A Nanobody Interface on a LytTR Family Transcriptional Regulator

A glycine one place from the end of the chain marks the binding site on this target, a LytTR family transcriptional regulator from Eubacteriales, possibly a single domain of it. Lacking a side chain, the glycine leaves its backbone accessible between two leucines. The binder is a 112-residue nanobody, numbered sequentially rather than by an antibody scheme. All structures and effects described here come from computational prediction of the interface, not from measurement.

Target sequence: MKVDIRIDPACGEPAVTITAPALTDEIKALAARLEGGAALVGWDGARAVPLEEADILRCYGEEKGVRVQTPGGVYDLKERLYELEARLDRHAFARISHSEIVNLRKITALDLSLTGTIRITLAGGTVCYASRRYVKKIKEALGL

Starting nanobody: EVQLVESGGGLVQAGGSLRLSCVASGITGPLEHYAWYRQPPGNERDWVATIFVRLKVYADSVKGRFTVSRDNAKNTLYLQMNSLEPEDTATYYCWDKNRNIWGQGTLVTVSS

Folding the sequences together gives this model.
Amino acid sequence: MKVDIRIDPACGEPAVTITAPALTDEIKALAARLEGGAALVGWDGARAVPLEEADILRCYGEEKGVRVQTPGGVYDLKERLYELEARLDRHAFARISHSEIVNLRKITALDLSLTGTIRITLAGGTVCYASRRYVKKIKEALGL
Amino acid sequence: EVQLVESGGGLVQAGGSLRLSCVASGITGPLEHYAWYRQPPGNERDWVATIFVRLKVYADSVKGRFTVSRDNAKNTLYLQMNSLEPEDTATYYCWDKNRNIWGQGTLVTVSS
Repeated sequence: MKVDIRIDPACGEPAVTITAPALTDEIKALAARLEGGAALVGWDGARAVPLEEADILRCYGEEKGVRVQTPGGVYDLKERLYELEARLDRHAFARISHSEIVNLRKITALDLSLTGTIRITLAGGTVCYASRRYVKKIKEALGL
Repeated sequence: EVQLVESGGGLVQAGGSLRLSCVASGITGPLEHYAWYRQPPGNERDWVATIFVRLKVYADSVKGRFTVSRDNAKNTLYLQMNSLEPEDTATYYCWDKNRNIWGQGTLVTVSS
């Protein structure tokens, strides 16, 4: 993709024009990010899929990068977990370990009886565990 | 602008029941993230129950006896308290977690 930056002192607000031979999902995702980006872009191989933040169940690290789980599938993310933590809505998402962020709004059950962890069940049945270092933060985020 | 007002407290015999209400004025939209806390006489405020979206979670000391619920049409959060014991005696507070707003509390006294 070519980038050409032109400075025009007469320009009121900055503008972006995307010129492409076709309107692909990749171009739609790029446009969404440029519009101030409430949506993340997930990757299914080379295919770019725009994601709704409200649909995200969790983001987690694996050997080869960060993945996002949604009801529609699991995608790769280009962002690192610390970047996602800063970007995602702080009232809706919380870090539960060094390698995992969950959507608090998707929690359907908690088991608080376990020593040194919290067992978290998400919509769709996915089970996650908060690590010892994050137990206090998760309790505070949930108002426990 | 948002205000929380608890009601329904009072004196009750051990084994009895009470239903507390928390009316949230100035709210637009559903009651999303709320909690009940209680402060026993001479003690610190203790967590009782939380309701967040569809999640309801309770302190061990009240599990099975207390039930939290809400009616978004009335902007009201409820705490149903059954099988009350003297150790449940406290001022009960409603808390809007997202706005960090507390009500003024309602006193529950459970006599033996």

In the starting model, the binder's Tyr37 and Thr50 hydrogen-bond to the backbone of that glycine, Gly143, while its Trp95 and Lys97 lie against it. Binder His33 hydrogen-bonds to the backbone of target Leu142, and binder Glu32 forms a salt bridge with target Arg105. Each round mutates the nanobody and is compared with the baseline, the best design so far.

Round 1. Val53Asp leaves the modelled interface about level. This CDR2 valine rests on the target's helical Arg105, which aspartate only grazes, forming no salt bridge despite its complementary charge. The baseline stands.

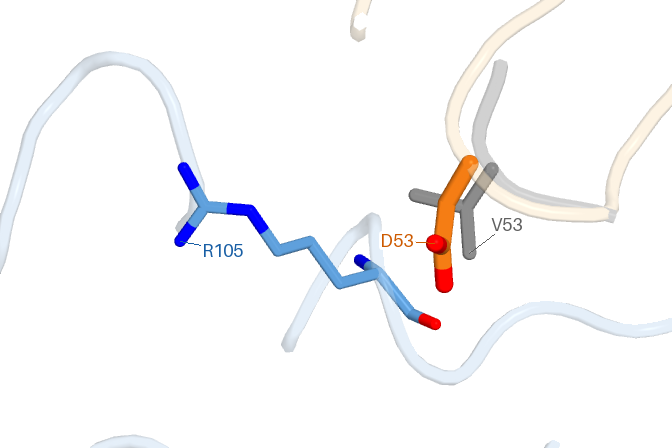
Val53Asp beside target Arg105, with the old side chain gray, the new one orange and target residues blue. Only one of the repeated predictions is pictured each time, with dashes for its possible hydrogen bonds; some don't hold up in repeat predictions, and the text doesn't count them.

Round 2. Val53Gly also scores about the same as the baseline and is not kept. Glycine gives up the contact with target Arg105 altogether, suggesting that the valine contributes little.

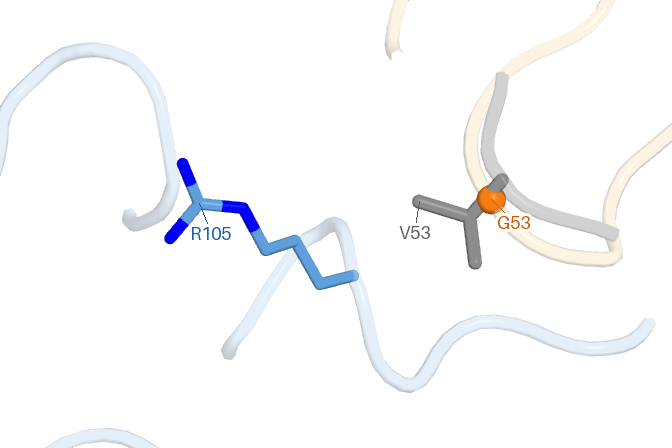
Val53Gly beside target Arg105.

Round 3. Leu55Arg is a far poorer predicted binder, with no reliable pose, and is dropped. This CDR2 leucine lies against target Ile107, Ala109 and Leu110, along a strand and its approach. That nonpolar surface probably accommodates a long, charged side chain badly.

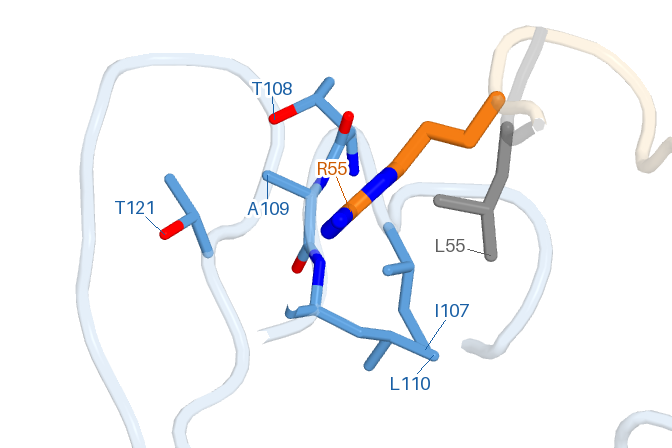
Leu55Arg, overlaid on the earlier pose, with target Ile107 to Leu110 and Thr121.

Round 4. With Thr50Ile + Phe52Trp, the modelled interface deteriorates sharply, and the pair is discarded. In the baseline's CDR2, Thr50 touches target Gly143 and Leu144, while Phe52 sits against Leu104, Arg105 and Leu142. Both mutations add bulk, but the variant cannot be placed confidently and their effects cannot be separated here.

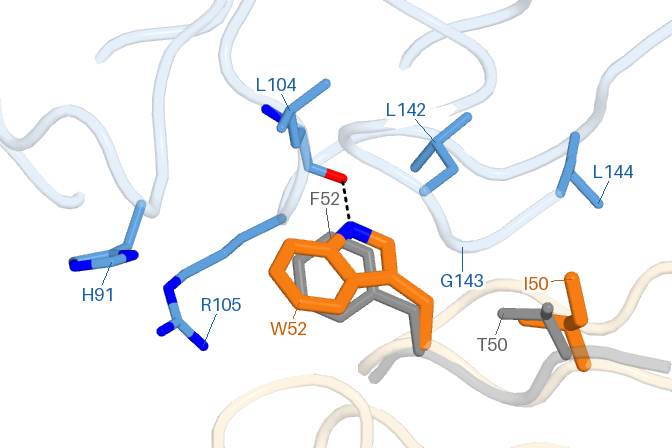
Thr50Ile + Phe52Trp with target Leu104, Arg105 and Leu142 to Leu144.

Round 5. Phe52Trp alone is predicted to diminish binding greatly and is rejected. Again no dependable pose emerges, so tryptophan suffices to account for the previous result. Its double ring is probably too large for the space beside target Leu104 and Leu142.

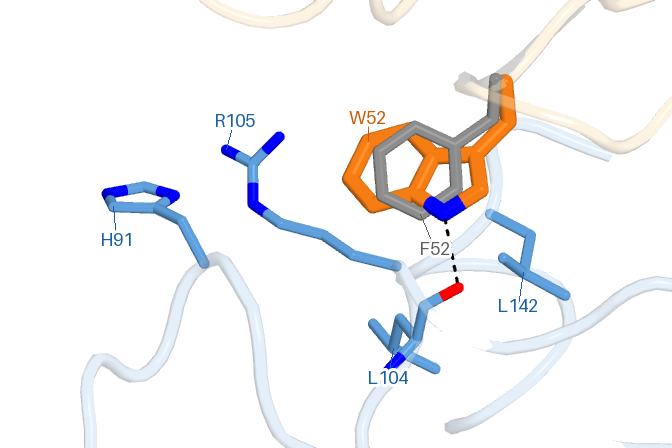
Phe52Trp with target His91, Leu104, Arg105 and Leu142.

Round 6. Arg54Asn improves the modelled interface and enters the baseline. The CDR2 arginine has no persistent target contact, and asparagine merely brushes target Ile107 and Thr108. These contacts hardly explain the gain, although removing a positive charge near target Arg105 might help.

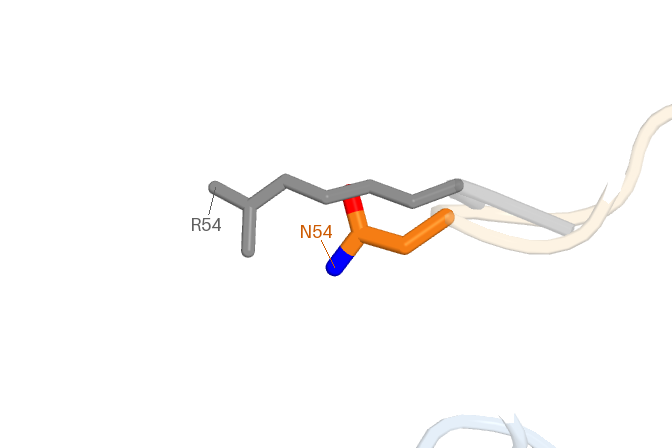
Arg54Asn, with no target residue near enough to be drawn.

Round 7. Val57Ile weakens the modelled interaction and is set aside. This CDR2 position exchanges target Leu112 for Leu110 and Leu144, while binder Trp47 loses Leu112 and binder Leu55 loses Ala109. The extra methyl group may shift the neighbouring packing.

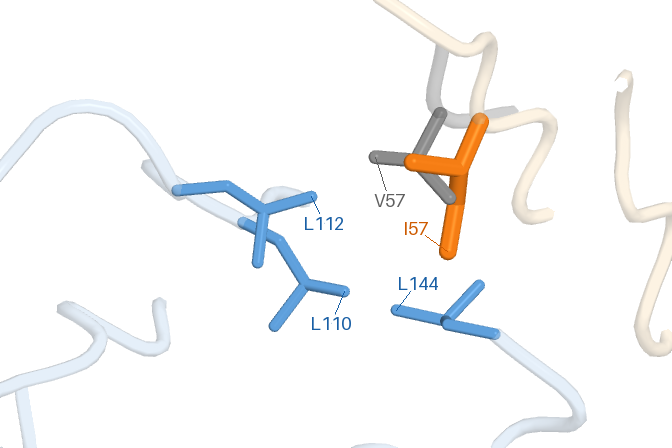
Val57Ile with target Leu110, Leu112 and Leu144.

Round 8. Thr50Val + Asn98Arg is predicted to boost binding, and both are carried forward. Valine gives up the hydrogen bond to target Gly143 but offers Leu144 a wholly nonpolar partner. In CDR3, arginine reaches target His91, where asparagine had no stable contact. Binder Leu55 also gains Thr108, and Val57 gains Leu144. Neither mutation can be credited separately.

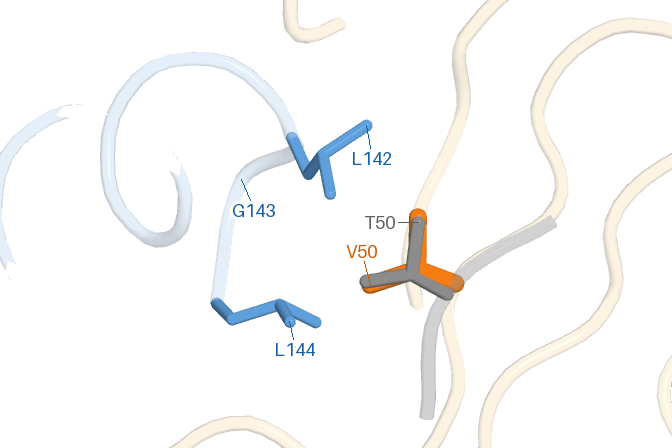
Thr50Val with target Leu142, Gly143 and Leu144.

Round 9. Val50Ser + Arg98Asp scores far below the baseline and is discarded. Serine only skims target Gly143 and Leu144, aspartate loses His91, and the binder's framework Tyr37 loses its hydrogen bond to Gly143. Reduced nonpolar packing and an acid near target Asp89 are both plausible causes.

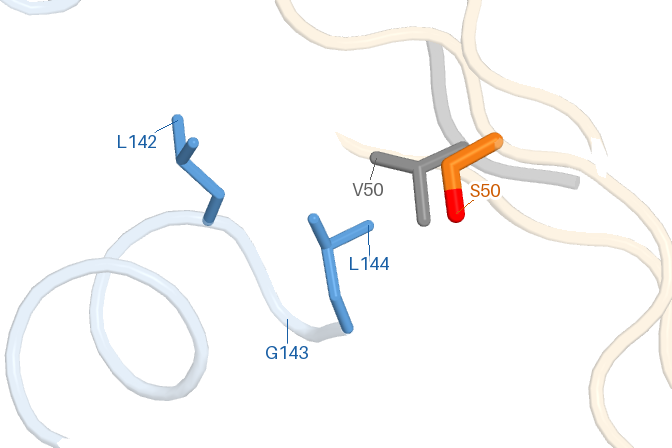
Val50Ser with target Leu142, Gly143 and Leu144.

Round 10. Val57Ile, on the updated baseline, makes little difference to the modelled interface and is not adopted. Valine now touches target Leu110 and Leu144, as does isoleucine, although binder Leu55 loses Thr108 and Ala109. The added bulk brings no advantage in either background.

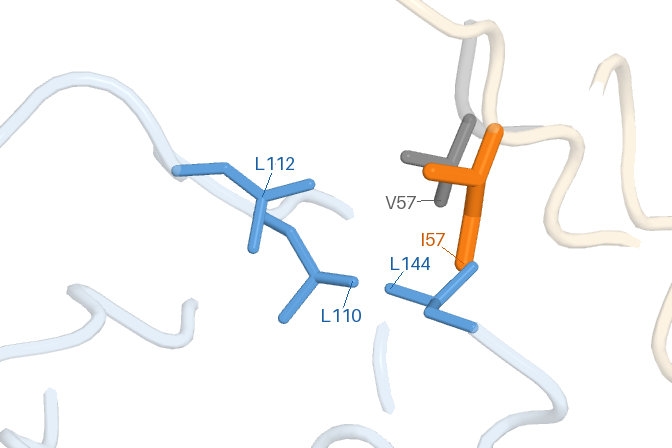
Val57Ile among target Leu110, Leu112 and Leu144.

Round 11. Phe52Tyr + Leu55Ser makes the modelled interaction much weaker, and neither is retained. Each puts a hydroxyl into a largely nonpolar contact, and serine also shortens the side chain covering target Ile107 to Leu110. With no trustworthy pose, either could be responsible.

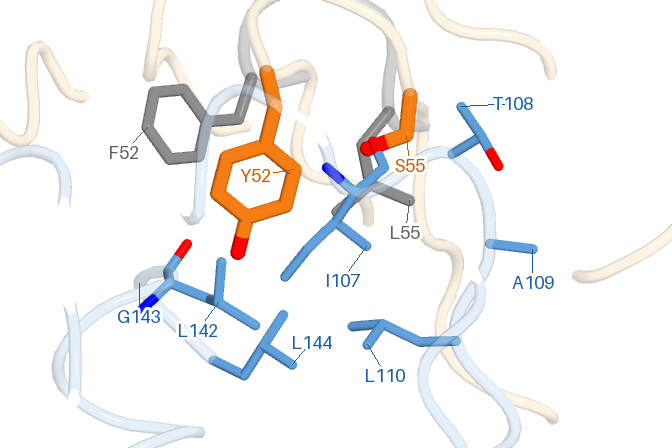
Phe52Tyr + Leu55Ser, overlaid on the earlier pose, with target Ile107 to Leu110 and Leu142 to Leu144.

Round 12. Val50Lys + Val57Ile is a much poorer predicted binder and is dropped. Lysine hydrogen-bonds to the target's Gly143 backbone but abandons Leu144, while isoleucine keeps only Leu144. Binder Tyr37 loses its hydrogen bond, His33 its packing against Leu142, and Trp47 its contact with Leu112. Since Val57Ile alone was neutral on this baseline, a charge placed among the leucines is the likelier cause.

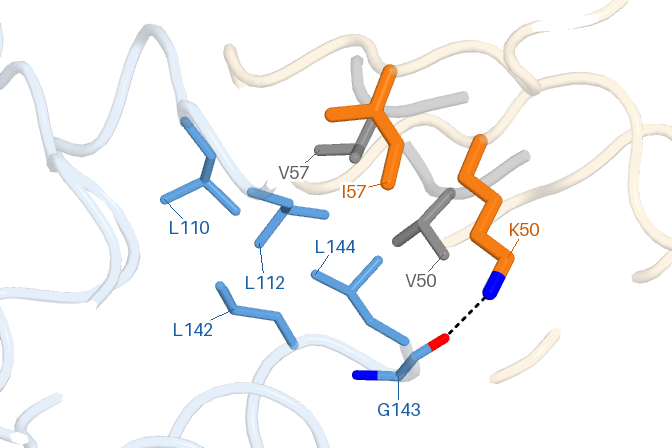
Val50Lys + Val57Ile with target Leu110, Leu112 and Leu142 to Leu144.

Round 13. Under Leu55Gly the modelled interface deteriorates severely, so leucine stays. No convincing pose remains once the side chain spanning target Ile107 to Leu110 is removed. The leucine's own packing therefore appears important, beyond any need to exclude charge.

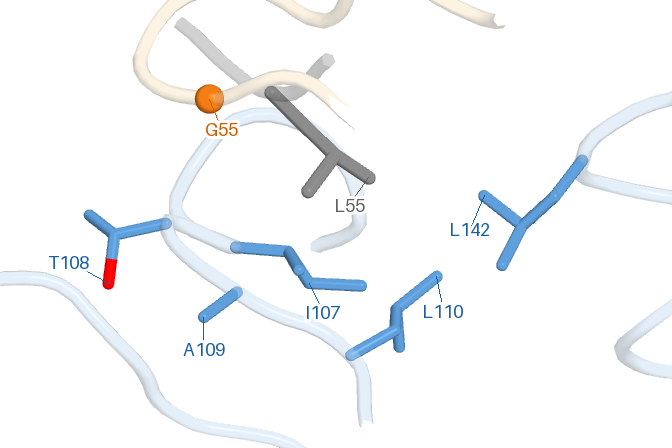
Leu55Gly with target Ile107 to Leu110 and Leu142.

Round 14. Val50Ile + Val53Pro scores far below the baseline and is rejected. Isoleucine may crowd target Leu144, or proline may distort CDR2 beside target Arg105. The pose is too uncertain to decide, and isoleucine at position 50 is never tested alone.

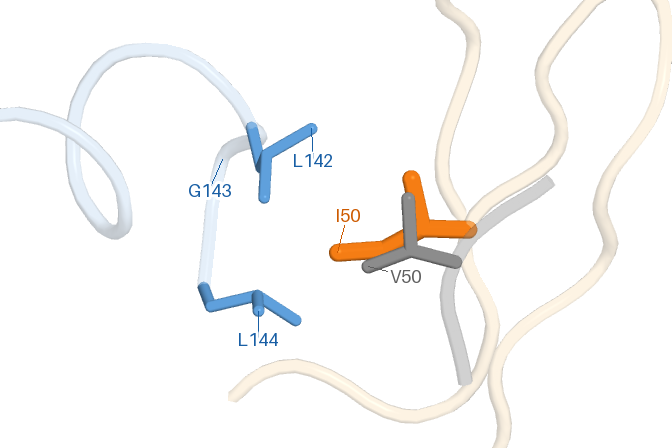
Val50Ile with target Leu142, Gly143 and Leu144.

Round 15. Val50Thr + Phe52His is predicted to diminish binding substantially and is not kept. Threonine restores the hydrogen bond to target Gly143, and histidine retains Leu104 and Leu142 but not Arg105. Binder Lys97 gains contacts with Ala141 and Leu142, yet His33 loses Leu142 and Arg98 loses His91. Threonine served in earlier baselines, which casts suspicion on the polar histidine without isolating it.

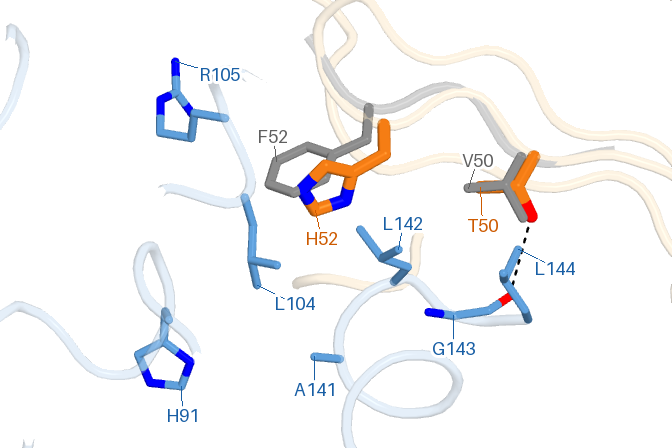
Val50Thr + Phe52His with target His91, Leu104, Arg105 and Ala141 to Leu144.

Round 16. Val53Gly again leaves predicted binding essentially unchanged, and valine remains. The contact with target Arg105 disappears with no other change, reinforcing the view that this side chain is dispensable.

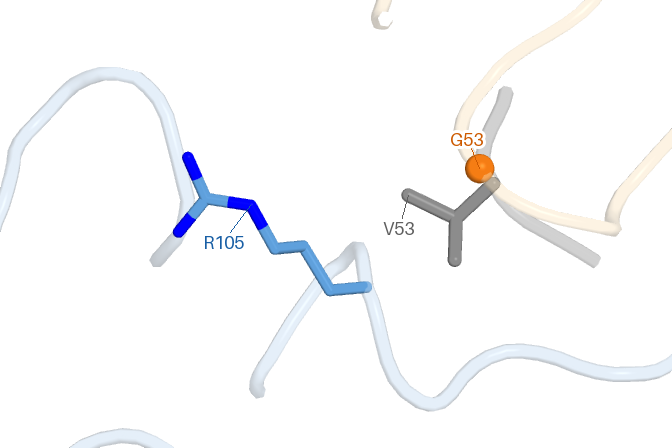
Val53Gly next to target Arg105.

Round 17. Phe52Leu strengthens the modelled interaction and joins the baseline. Leucine keeps target Leu104 and Leu142 while releasing Arg105. Binder Asn54 now hydrogen-bonds to the Arg105 backbone, and binder Arg98 forms a salt bridge with target Asp89. A smaller, still hydrophobic side chain may let the loops settle closer.

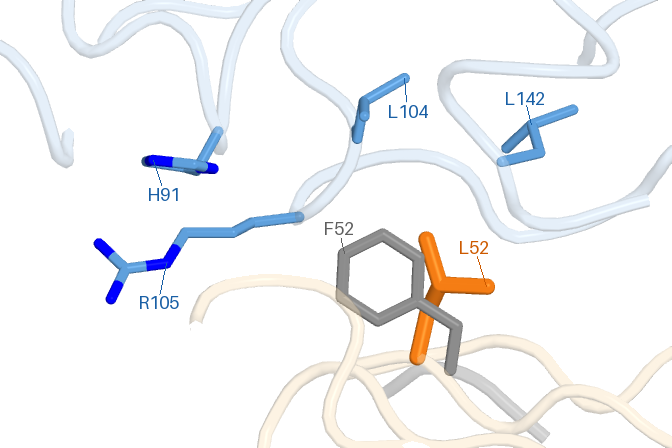
Phe52Leu with target His91, Leu104, Arg105 and Leu142.

Round 18. Leu55Trp gives a far poorer predicted binder and is discarded. The variant has no secure pose, and its large ring probably cannot fit against target Ile107 to Leu110 as leucine does. Hydrophobicity alone seems insufficient here.

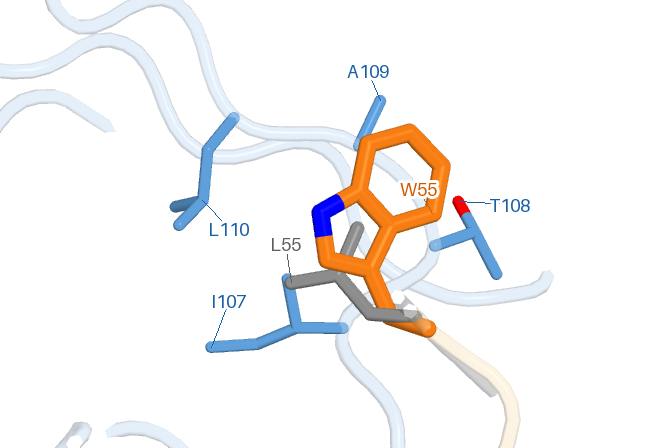
Leu55Trp, overlaid on the earlier pose, with target Ile107 to Leu110.

The best design overall is that of round 17, carrying Thr50Val + Phe52Leu + Arg54Asn + Asn98Arg. It scores far above the starting nanobody, and its interface is predicted with confidence.

Final nanobody: EVQLVESGGGLVQAGGSLRLSCVASGITGPLEHYAWYRQPPGNERDWVAVILVNLKVYADSVKGRFTVSRDNAKNTLYLQMNSLEPEDTATYYCWDKRRNIWGQGTLVTVSS

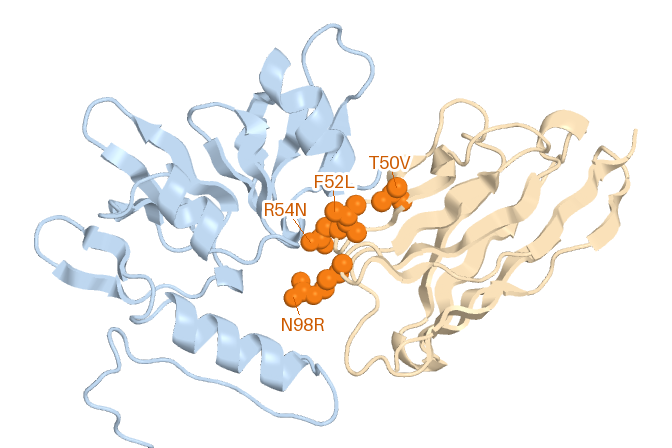
The final complex, with the target pale blue, the binder pale orange and side chains that differ from the start as orange spheres.

The predictions favor compact aliphatic side chains in CDR2: leucine at 55 against target Ile107 to Leu110, leucine at 52 against Leu104 and Leu142, and valine at 57 beside Leu110. Valine at 50 against Leu144 and arginine at 98 beside Asp89 and His91 are favored as a pair. Asparagine suits position 54, where it reaches the Arg105 backbone, while position 53 tolerates aspartate or glycine. The binder's Glu32 salt bridge and the backbone hydrogen bonds from His33 and Tyr37 are present in both the starting and final models, though untested by mutation.

The predictions most clearly disfavor tryptophan at 52 and tryptophan, arginine or glycine at 55. Evidence from paired mutations also argues, less firmly, against serine or lysine at 50, polar rings at 52 and an acid at 98. In the models, this target prefers closely fitted nonpolar packing over its leucines, with charged partners reserved for Arg105 and Asp89.